The target is bacterial ribosomal protein S18-alanine N-acetyltransferase.

Target sequence: MTSIINVTPQNQDVHLDRILTIETLSFTSPWSPNAFAEEVRNPISRLWVLVVNKALMGYICFWMFDTEIQVLNIAVHPKARGRGFAEHLLAKMIESGMSKGIHQVWLEVRLSNLAAQGLYRKLGFEEVGRRPRYYKDTNEDAIVMSLTLSEGIIQRRVAN

Starting nanobody binder, numbered sequentially: QVQLQESGGGLVQAGGSLRLSCAKSGRTFGLSIVGWFRQAPGKEREFVAAIGGIGGTTNYADSVKGRFTILRDKGMNTAYLQMNSLEPEDTAVYYCAADPLSRTDPDNLIFWGQGTQVTVSS

Here is the predicted structure of the unmutated complex.
């Protein structure tokens, strides 16, 4: 019913059109098809899709390297938002990271994206910095957020 | 929180060399960018060199190309700036900066050291 699928060079043709549809609906400066294909080929990169009843609902792209994760992109189809799908993707990434010795997760988020910021704080992310006028399409600041993962300290935040 | 500590500054004669170090406390540099900037008295802070991204791509200001080399150690916890053929115009406070999410762009780095003085005498 619900599954997370890793996108690989072998299966990317099955998923990329649906990913690009969501990407274009979600962002004013969407990634290109080639940008996704490059991450699929990158050995430190992971591109996961969330599929519910054969429908692709969202995706997350992140780098996992040494003891860190960097979230590069995350989106849920606009018609599927508010159902906990972004939280599910993030929780699974965090779970995978902890099993592989990851201690830190980094991401950037628009100052105006209060919904995403709220979700990240719910999961234990904290603001660690700001980038003035970082998003060139809107001239908007980015908030840099970080989640520290440590043995015996981390509470899993699975809600909704 | 990431903290950066510069060391290796000092007084040197023109034509001499110095090696600056930047240590990141408690975490590796990973794929993050590390950069060196400098500020001479009465001038704006200016870019000197950066290293980062996949493959460890380096970038240098034109004024230091061929004289300065930025390096990272194998564990990526320390970055270095090797400064050769120093000139009096290189006199400045040198700052290390880093950013966990910048891959190729040294603009808007969010973590900064306190700086180390380099003085080049004639």
């Amino acid at each position: 019913m619900t599954s997370i699928i890793n996108v690989t060079p072998q299966n990317q043709d099955v998923h990329l059109d649906r990913i690009l549809t969501i990407e274009t609906l979600s962002f004013t400066s969407p990634w290109s098809p080639n940008a996704f294909a490059e991450e699929v080929r990158n050995p430190i990169s992971r591109l996961w899709v969330l599929v519910v009843n054969k429908a692709l609902m969202g995706y997350i792209c992140f780098w996992m390297f040494d003891t860190e994760i960097q979230v590069l992109n995350i989106a849920v189809h606009p018609k599927a938002r508010g159902r906990g799908f972004a939280e599910h993707l993030l929780a699974k990434m965090i779970e995978s990271g902890m099993s592989k010795g990851i201690h830190q997760v980094w991401l950037e988020v628009r100052l105006s994206n209060l919904a995403a910021q709220g979700l990240y704080r719910k999961l234990g992310f904290e603001e660690v910095g700001r980038r003035p006028r970082y998003y060139k399409d809107t001239n908007e600041d980015a908030i840099v957020m970080s989640l520290t993962l440590s043995e015996g300290i981390i509470q899993r935040r699975v809600a909704n | 929180q990431v903290q950066l500590q510069e060391s290796g500054g000092g007084l040197v004669q023109a034509g001499g060399s110095l090696r600056l170090s930047c240590a990141k406390s408690g975490r590796t540099f990973g794929l993050s960018i590390v950069g060196w900037f400098r500020q001479a008295p009465g001038k704006e802070r200016e870019f000197v060199a950066a290293i980062g991204g996949i493959g460890g791509t380096t970038n240098y200001a034109d004024s230091v190309k061929g004289r300065f080399t930025i390096l990272r150690d194998k564990g990526m916890n320390t970055a270095y700036l090797q400064m050769n053929s120093l000139e009096p115009e290189d006199t400045a406070v040198y700052y290390c900066a880093a950013d966990p999410l910048s891959r190729t762009d040294p603009d808007n780095l969010i973590f900064w050291g306190q700086g180390t003085q380099v003085t080049v005498s004639s």

All structures and changes in binding are computational predictions, not laboratory measurements.

## Mutant 1

If Ser102Gly, Arg103Ile, Thr104Val and Asp105Pro are introduced into the binder's CDR3, binding is predicted to weaken. Of the original residues, only Arg103 makes steady contact, lying against target Trp63 and Leu72. Its loss may matter, as may the effect of glycine and proline on loop shape, but the mutant cannot be placed reliably on the target. The starting design remains the incumbent, the best design so far.

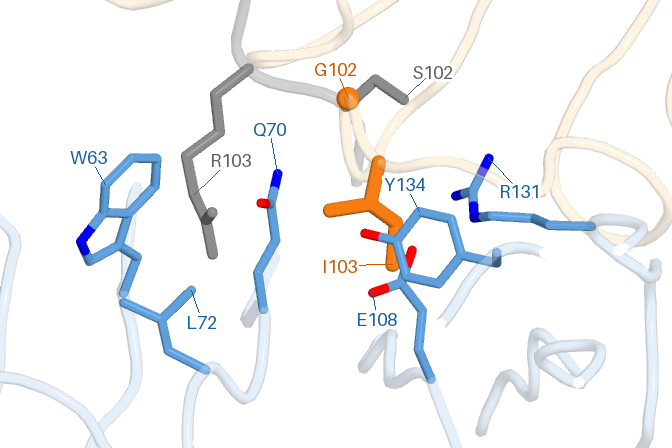
Arg103Ile and Ser102Gly overlaid on the starting pose near target Trp63, Gln70 and Leu72, with old side chains gray, new ones orange and target residues blue. Throughout, dashed lines are the polar contacts of just the one model drawn; some don't hold up in repeat predictions, and the text doesn't count them.

## Mutant 2

The binder is altered by Arg103Phe alone, and its predicted grip loosens. No dependable binding geometry emerges. Although phenylalanine might seem suited to target Trp63 and Leu72, the result suggests that arginine's charge or flexible reach is useful here.

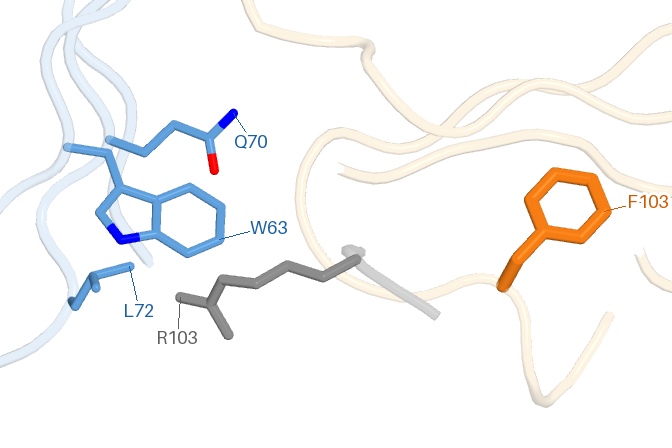
Arg103Phe overlaid on the starting pose beside target Trp63, Gln70 and Leu72.

## Mutant 3

With Asp99Ile, Ser102Gln and Arg103Phe included, the binder is expected to fall far short of the incumbent. Its placement is uncertain, but isoleucine cannot keep the salt bridge from binder Asp99 to target Arg131. That loss plausibly compounds the cost of Arg103Phe.

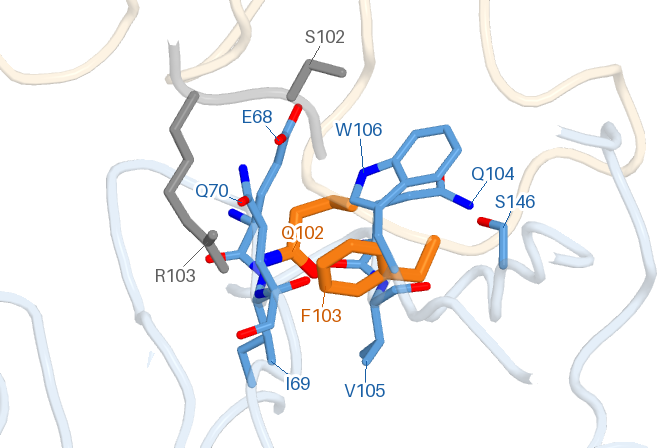
Arg103Phe and Ser102Gln overlaid on the starting pose, with target Glu68, Gln70 and Trp106.

## Mutant 4

The binder with Asp99Tyr is a far weaker predicted hit than the incumbent. Its contacts cannot be assigned with confidence, but this single substitution isolates position 99. A small, negatively charged side chain appears to suit target Arg131 much better than a bulky neutral ring.

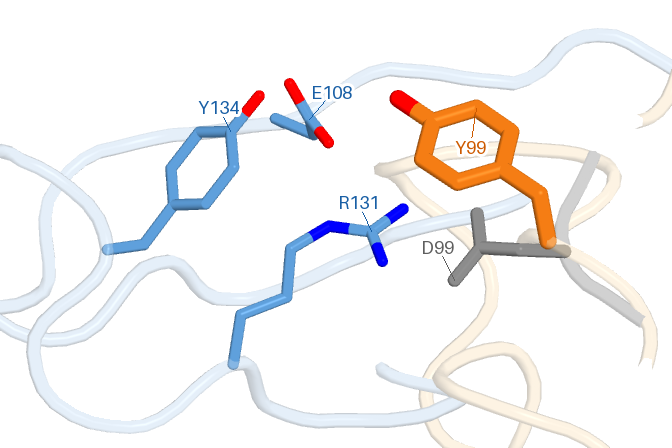
Asp99Tyr overlaid on the starting pose near target Glu108, Arg131 and Tyr134.

## Mutant 5

If Thr28Asn is introduced into CDR1, predicted binding improves. Threonine only grazes target Asp66 and Glu68, and asparagine only grazes target Gln104, so local contacts do not explain the gain. The binder shifts, however: its Arg27 forms a salt bridge with target Glu126 and its Phe29 meets target Trp106, while its Pro100 loses a backbone hydrogen bond to target Gln70. The benefit may therefore be indirect. This mutant becomes the incumbent.

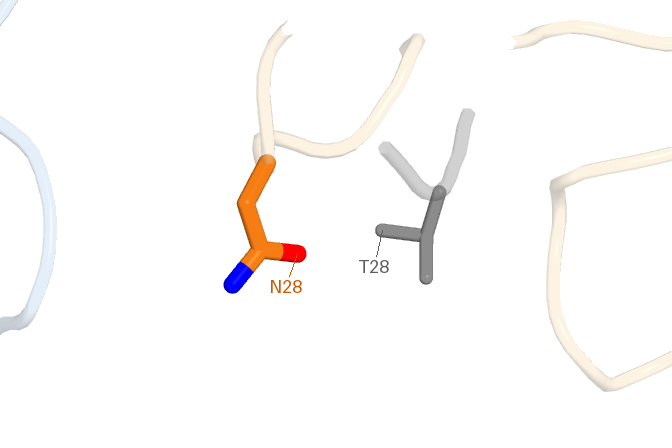
Thr28Asn with the old binder overlaid on the new pose and no target residue near enough to draw.

## Mutant 6

The binder is altered by Asn28Ser, Ile54Leu, Ser102Gly and Arg103Ile. Its modelled grip loosens greatly, and no reliable pose is found. In the shifted incumbent, Ile54 of CDR2 rests on target Trp63, and binder Ser102 hydrogen-bonds to target Gln70. Binder Arg103 pairs with target Glu108 as well as touching target Trp63 and Leu72. Glycine and isoleucine lack the side-chain groups for those polar interactions, a possible reason for the decline.

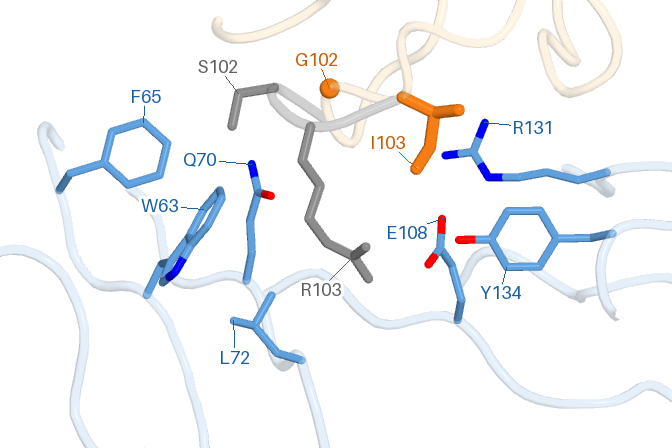
Arg103Ile and Ser102Gly overlaid on the incumbent's pose near target Trp63, Gln70 and Glu108.

## Mutant 7

As long as it carries Arg103Val, Asn108Gly and Ile110Val, the binder is predicted to trail the incumbent by a wide margin. All three CDR3 side chains shrink. This removes the charge that pairs with target Glu108 and probably reduces packing against target Arg131 and Val144, although the new geometry is too uncertain to confirm it.

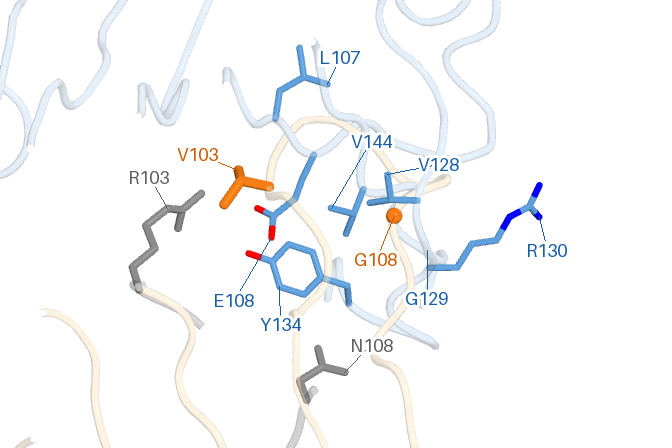
Arg103Val and Asn108Gly overlaid on the incumbent's pose, with target Glu108, Tyr134 and Val144.

## Mutant 8

With Leu31Asn in CDR1, the binder is computed to be a weaker hit than the incumbent. Leucine has no persistent contact in the incumbent's pose, whereas asparagine lies against target Phe65. The contacts thus do not account for the decline.

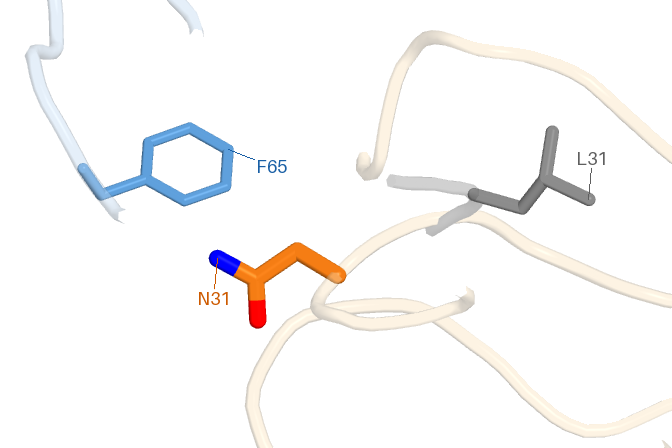
Leu31Asn beside target Phe65, with the old binder overlaid on the new pose.

## Mutant 9

If Asn28Thr, Ser32Phe, Leu101Phe and Asn108Trp are introduced, binding is predicted to improve. In CDR1, the restored Thr28 hydrogen-bonds to target Asp66, and Phe32 reaches target Trp106 where serine had no steady partner. In CDR3, Phe101 keeps leucine's contacts with target Gln70, Trp106 and Glu108 and adds Leu107. Binder Trp108 retains the packing and backbone hydrogen bond with target Arg131, extends over target Pro132, Tyr134 and Lys136, and hydrogen-bonds to the Pro132 backbone.

The pose shifts again. Binder Leu31 meets target Phe65 and Gln70, and binder Arg27 leaves target Glu126 for His103. The binder also loses its Phe29 packing and Ser102 hydrogen bond. Broader aromatic coverage plausibly outweighs these losses, though no single substitution can be credited. All four are carried forward in the new incumbent.

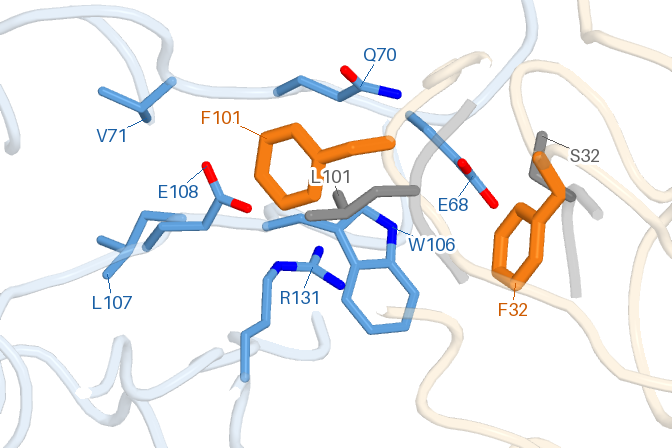
Leu101Phe and Ser32Phe with target Gln70, Trp106, Leu107 and Glu108.

## Mutant 10

The binder is altered by Phe32Ser, Arg103Ile, Thr104Val and Trp108Asn, and its predicted hold becomes much looser. Ser32 loses the ring contact with target Trp106 and merely brushes target Gln70. Ile103 forfeits arginine's salt bridge to target Glu108 and hydrogen bond to target Tyr134, while Asn108 keeps only the backbone bond to target Arg131. Binder Val104 now touches Arg131, and a like charge near that residue is gone, but neither seems to compensate. The pose also moves, costing binder Leu31 and Ile110 packing contacts.

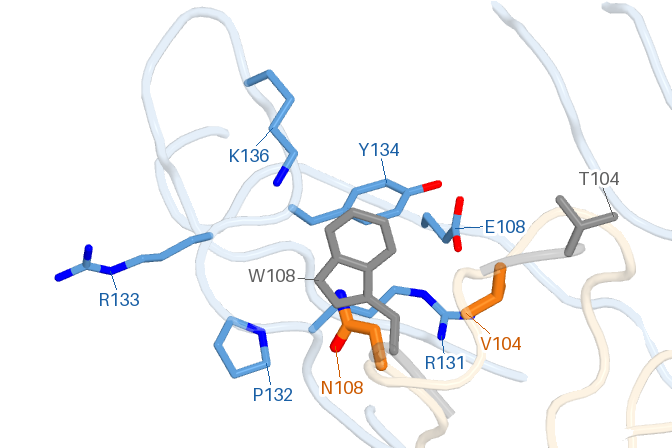
Trp108Asn and Thr104Val with target Arg131, Pro132, Tyr134 and Lys136.

## Mutant 11

With Phe101Leu, Ser102Gly and Trp108Asn included, the binder is expected to underperform the incumbent. Leu101 no longer reaches target Leu107, Gly102 loses a marginal contact with target Gln70, and Asn108 gives up target Pro132, Tyr134 and Lys136. This is consistent with a contribution from the CDR3 aromatics, without separating their effects.

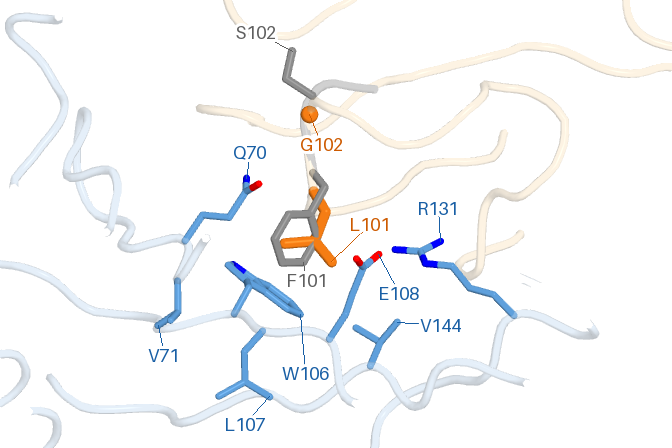
Phe101Leu and Ser102Gly with target Gln70, Trp106 and Leu107.

## Mutant 12

The binder with Arg27Lys, Phe32Leu and Phe101Leu is a much weaker predicted hit than the incumbent. Lys27 keeps the charge but loses arginine's contacts with target Thr67 and His103, including a hydrogen bond to the latter. Leu32 loses target Trp106, and Leu101 again misses target Leu107. Conserving charge or hydrophobicity appears insufficient when side-chain shape changes.

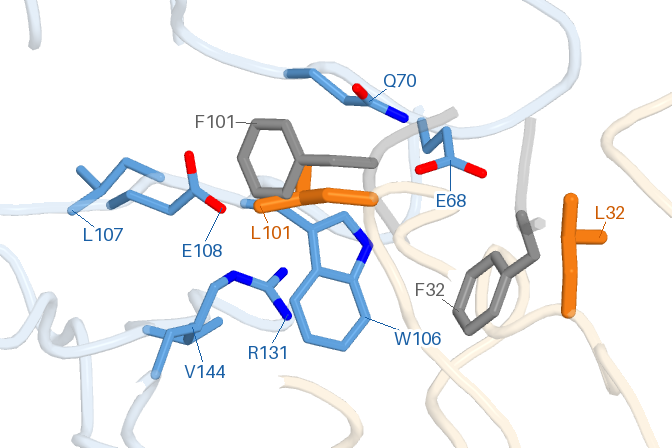
Phe101Leu and Phe32Leu with target Glu68, Trp106 and Leu107.

## Mutant 13

If Phe101Trp is introduced, modelled binding weakens. Tryptophan touches the same target residues as phenylalanine and adds a hydrogen bond to target Gln70, but binder Leu31 loses its contact with that glutamine. The larger ring may disturb neighboring packing by more than the new bond repays.

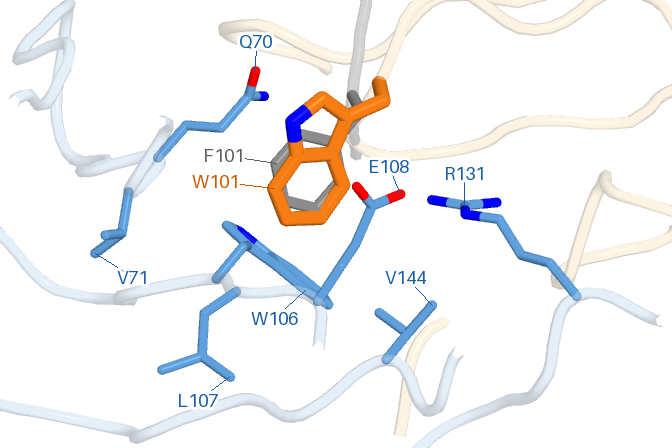
Phe101Trp among target Gln70, Trp106, Leu107 and Glu108.

## Mutant 14

The binder is altered by Ser102Asp, and its predicted grip stays about as it was. Serine scarcely reaches target Gln70 and aspartate has no steady partner, so there is apparently little to lose or gain. The incumbent is retained.

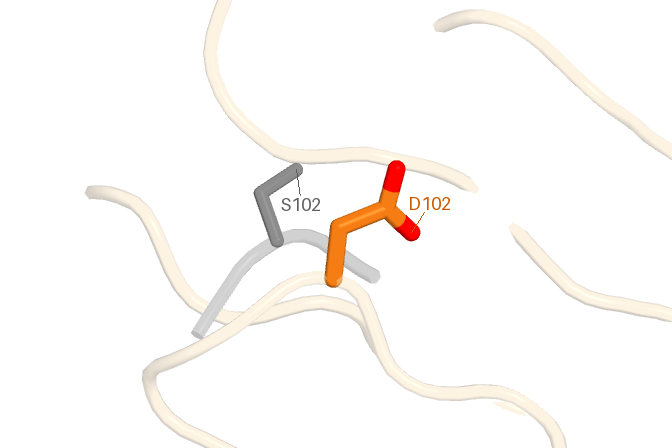
Ser102Asp, with no target residue near enough to draw.

## Mutant 15

As long as Leu31Thr, Ile54Asp and Ile110Leu are included, the binder is predicted to lag far behind the incumbent. Thr31 still touches target Phe65 and exchanges packing for a hydrogen bond at target Gln70. Asp54 loses target Ile44, a poor partner for a charged group. Leu110 keeps target Gly129 and Val144 but loses Val128. Reduced nonpolar contact across these sites is a likely cause.

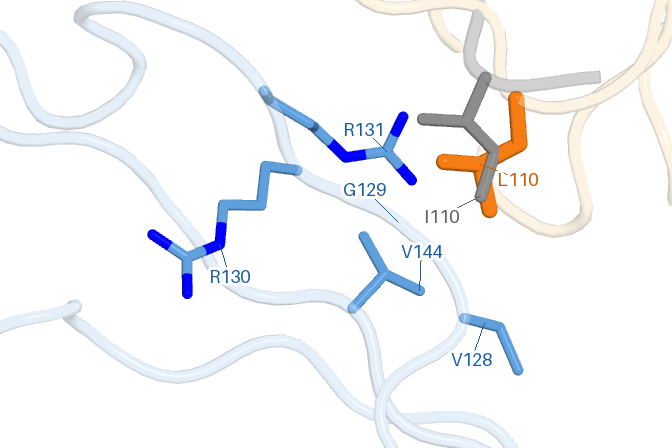
Ile110Leu with target Val128, Gly129 and Val144.

## Mutant 16

With Gly30Ser, Asp99Trp and Phe111Tyr, the binder is computed to be a far weaker hit, and its orientation is unresolved. In the incumbent, Gly30 skims target Phe65 and Asp66, and Phe111 rests on target Trp106 and Val128. Either substitution could contribute, but losing the Asp99 salt bridge to target Arg131 is the main suspect, given the result for Asp99Tyr alone.

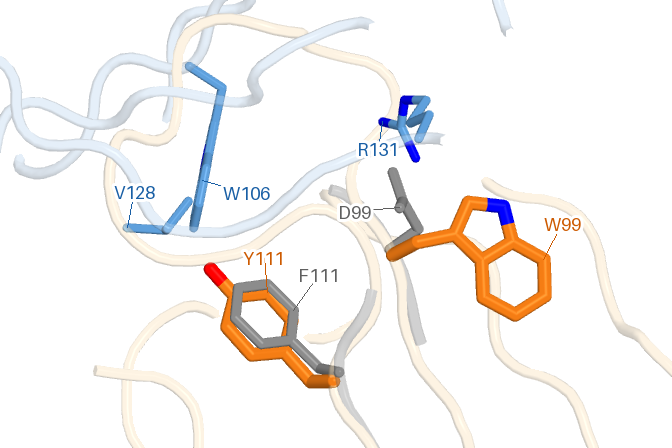
Asp99Trp and Phe111Tyr overlaid on the incumbent's pose near target Trp106, Val128 and Arg131.

## Mutant 17

If Phe29Trp, Ile54Tyr and Ser102Asp are introduced, predicted binding improves. Tyr54 keeps the contact with target Ile44, adds target Trp63 and hydrogen-bonds to target Asn42, as suits a ring with a polar tip. Binder position 29 has no steady contact before or after, and Ser102Asp alone changes little. Tyr54 is thus the likeliest contributor, although it is not isolated and Trp29 could act indirectly. All three pass into the new incumbent.

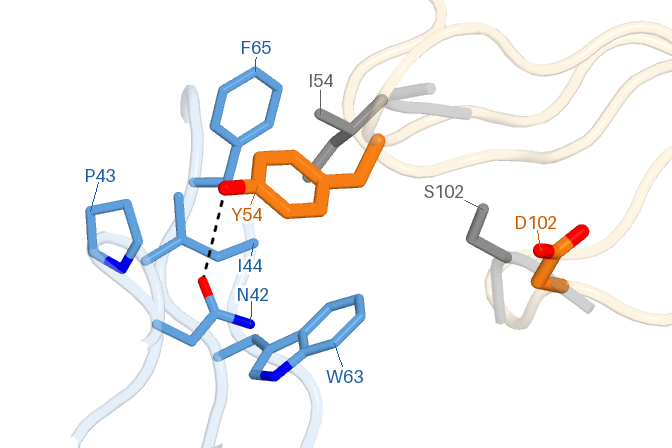
Ile54Tyr and Ser102Asp, with target Asn42, Ile44 and Trp63.

## Mutant 18

The binder is altered by Arg27Ser, Leu31Phe, Phe32Trp and Tyr54Ser, and its modelled grip loosens. Ser27 leaves target His103 to hydrogen-bond with target Glu68, which Trp32 also bonds while staying against target Trp106. Phe31 keeps target Trp63 and Phe65 and trades Gln70 for Ile44. Ser54 loses all of tyrosine's contacts. The new interactions apparently fail to offset those given up.

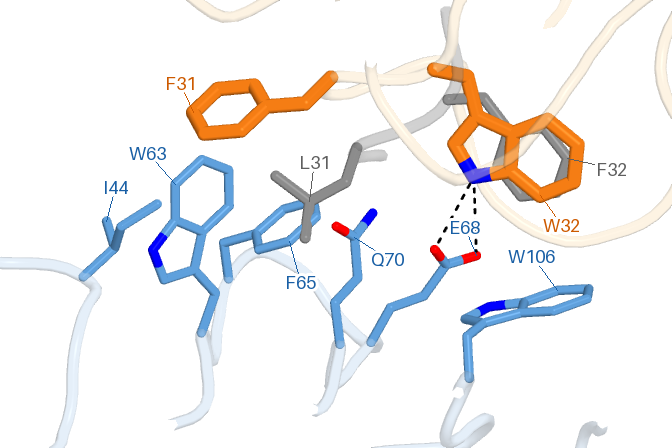
Leu31Phe and Phe32Trp with target Ile44, Trp63, Phe65, Glu68 and Trp106.

## Final design and target preferences

Mutant 17 is the best design overall, with a confidently modelled interface and far better predicted binding than the start. It carries Phe29Trp, Ser32Phe, Ile54Tyr, Leu101Phe, Ser102Asp and Asn108Trp.

Final sequence: QVQLQESGGGLVQAGGSLRLSCAKSGRTWGLFIVGWFRQAPGKEREFVAAIGGYGGTTNYADSVKGRFTILRDKGMNTAYLQMNSLEPEDTAVYYCAADPFDRTDPDWLIFWGQGTQVTVSS

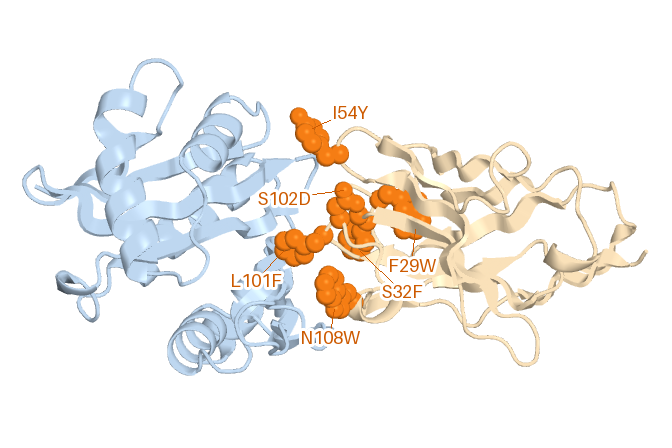
The final complex, with the target pale blue, the binder pale orange and side chains that differ from the start as orange spheres.

The predictions favor a binder that combines charge pairing with broad aromatic packing. In CDR3, Asp99 pairs with target Arg131, and Arg103 engages target Glu108 and Tyr134. Every mutant replacing either fares worse, although only uncharged replacements are sampled. Binder Phe101 fits the target strands around Gln70 and Trp106, with binder Phe32, Pro100 and Phe111 also gathered on that tryptophan. Binder Trp108 covers the target loop at Pro132 and Tyr134, and binder Tyr54 spans target Asn42, Ile44 and Trp63. Support for the rings at 32, 54 and 108 comes only from combined substitutions.

Aliphatic side chains appear preferred at binder Leu31, against target Trp63 and Phe65, and at binder Ile110, against target Val128 and Val144. Binder Arg27 and Thr28 supply hydrogen bonds to target His103 and Asp66, respectively, while position 102 accepts serine or aspartate. The predictions disfavor replacing the charges at 99 and 103 with hydrophobic groups, shrinking the contacting aromatics, making position 31 polar, or enlarging Phe101 to tryptophan, even when such a change adds a hydrogen bond.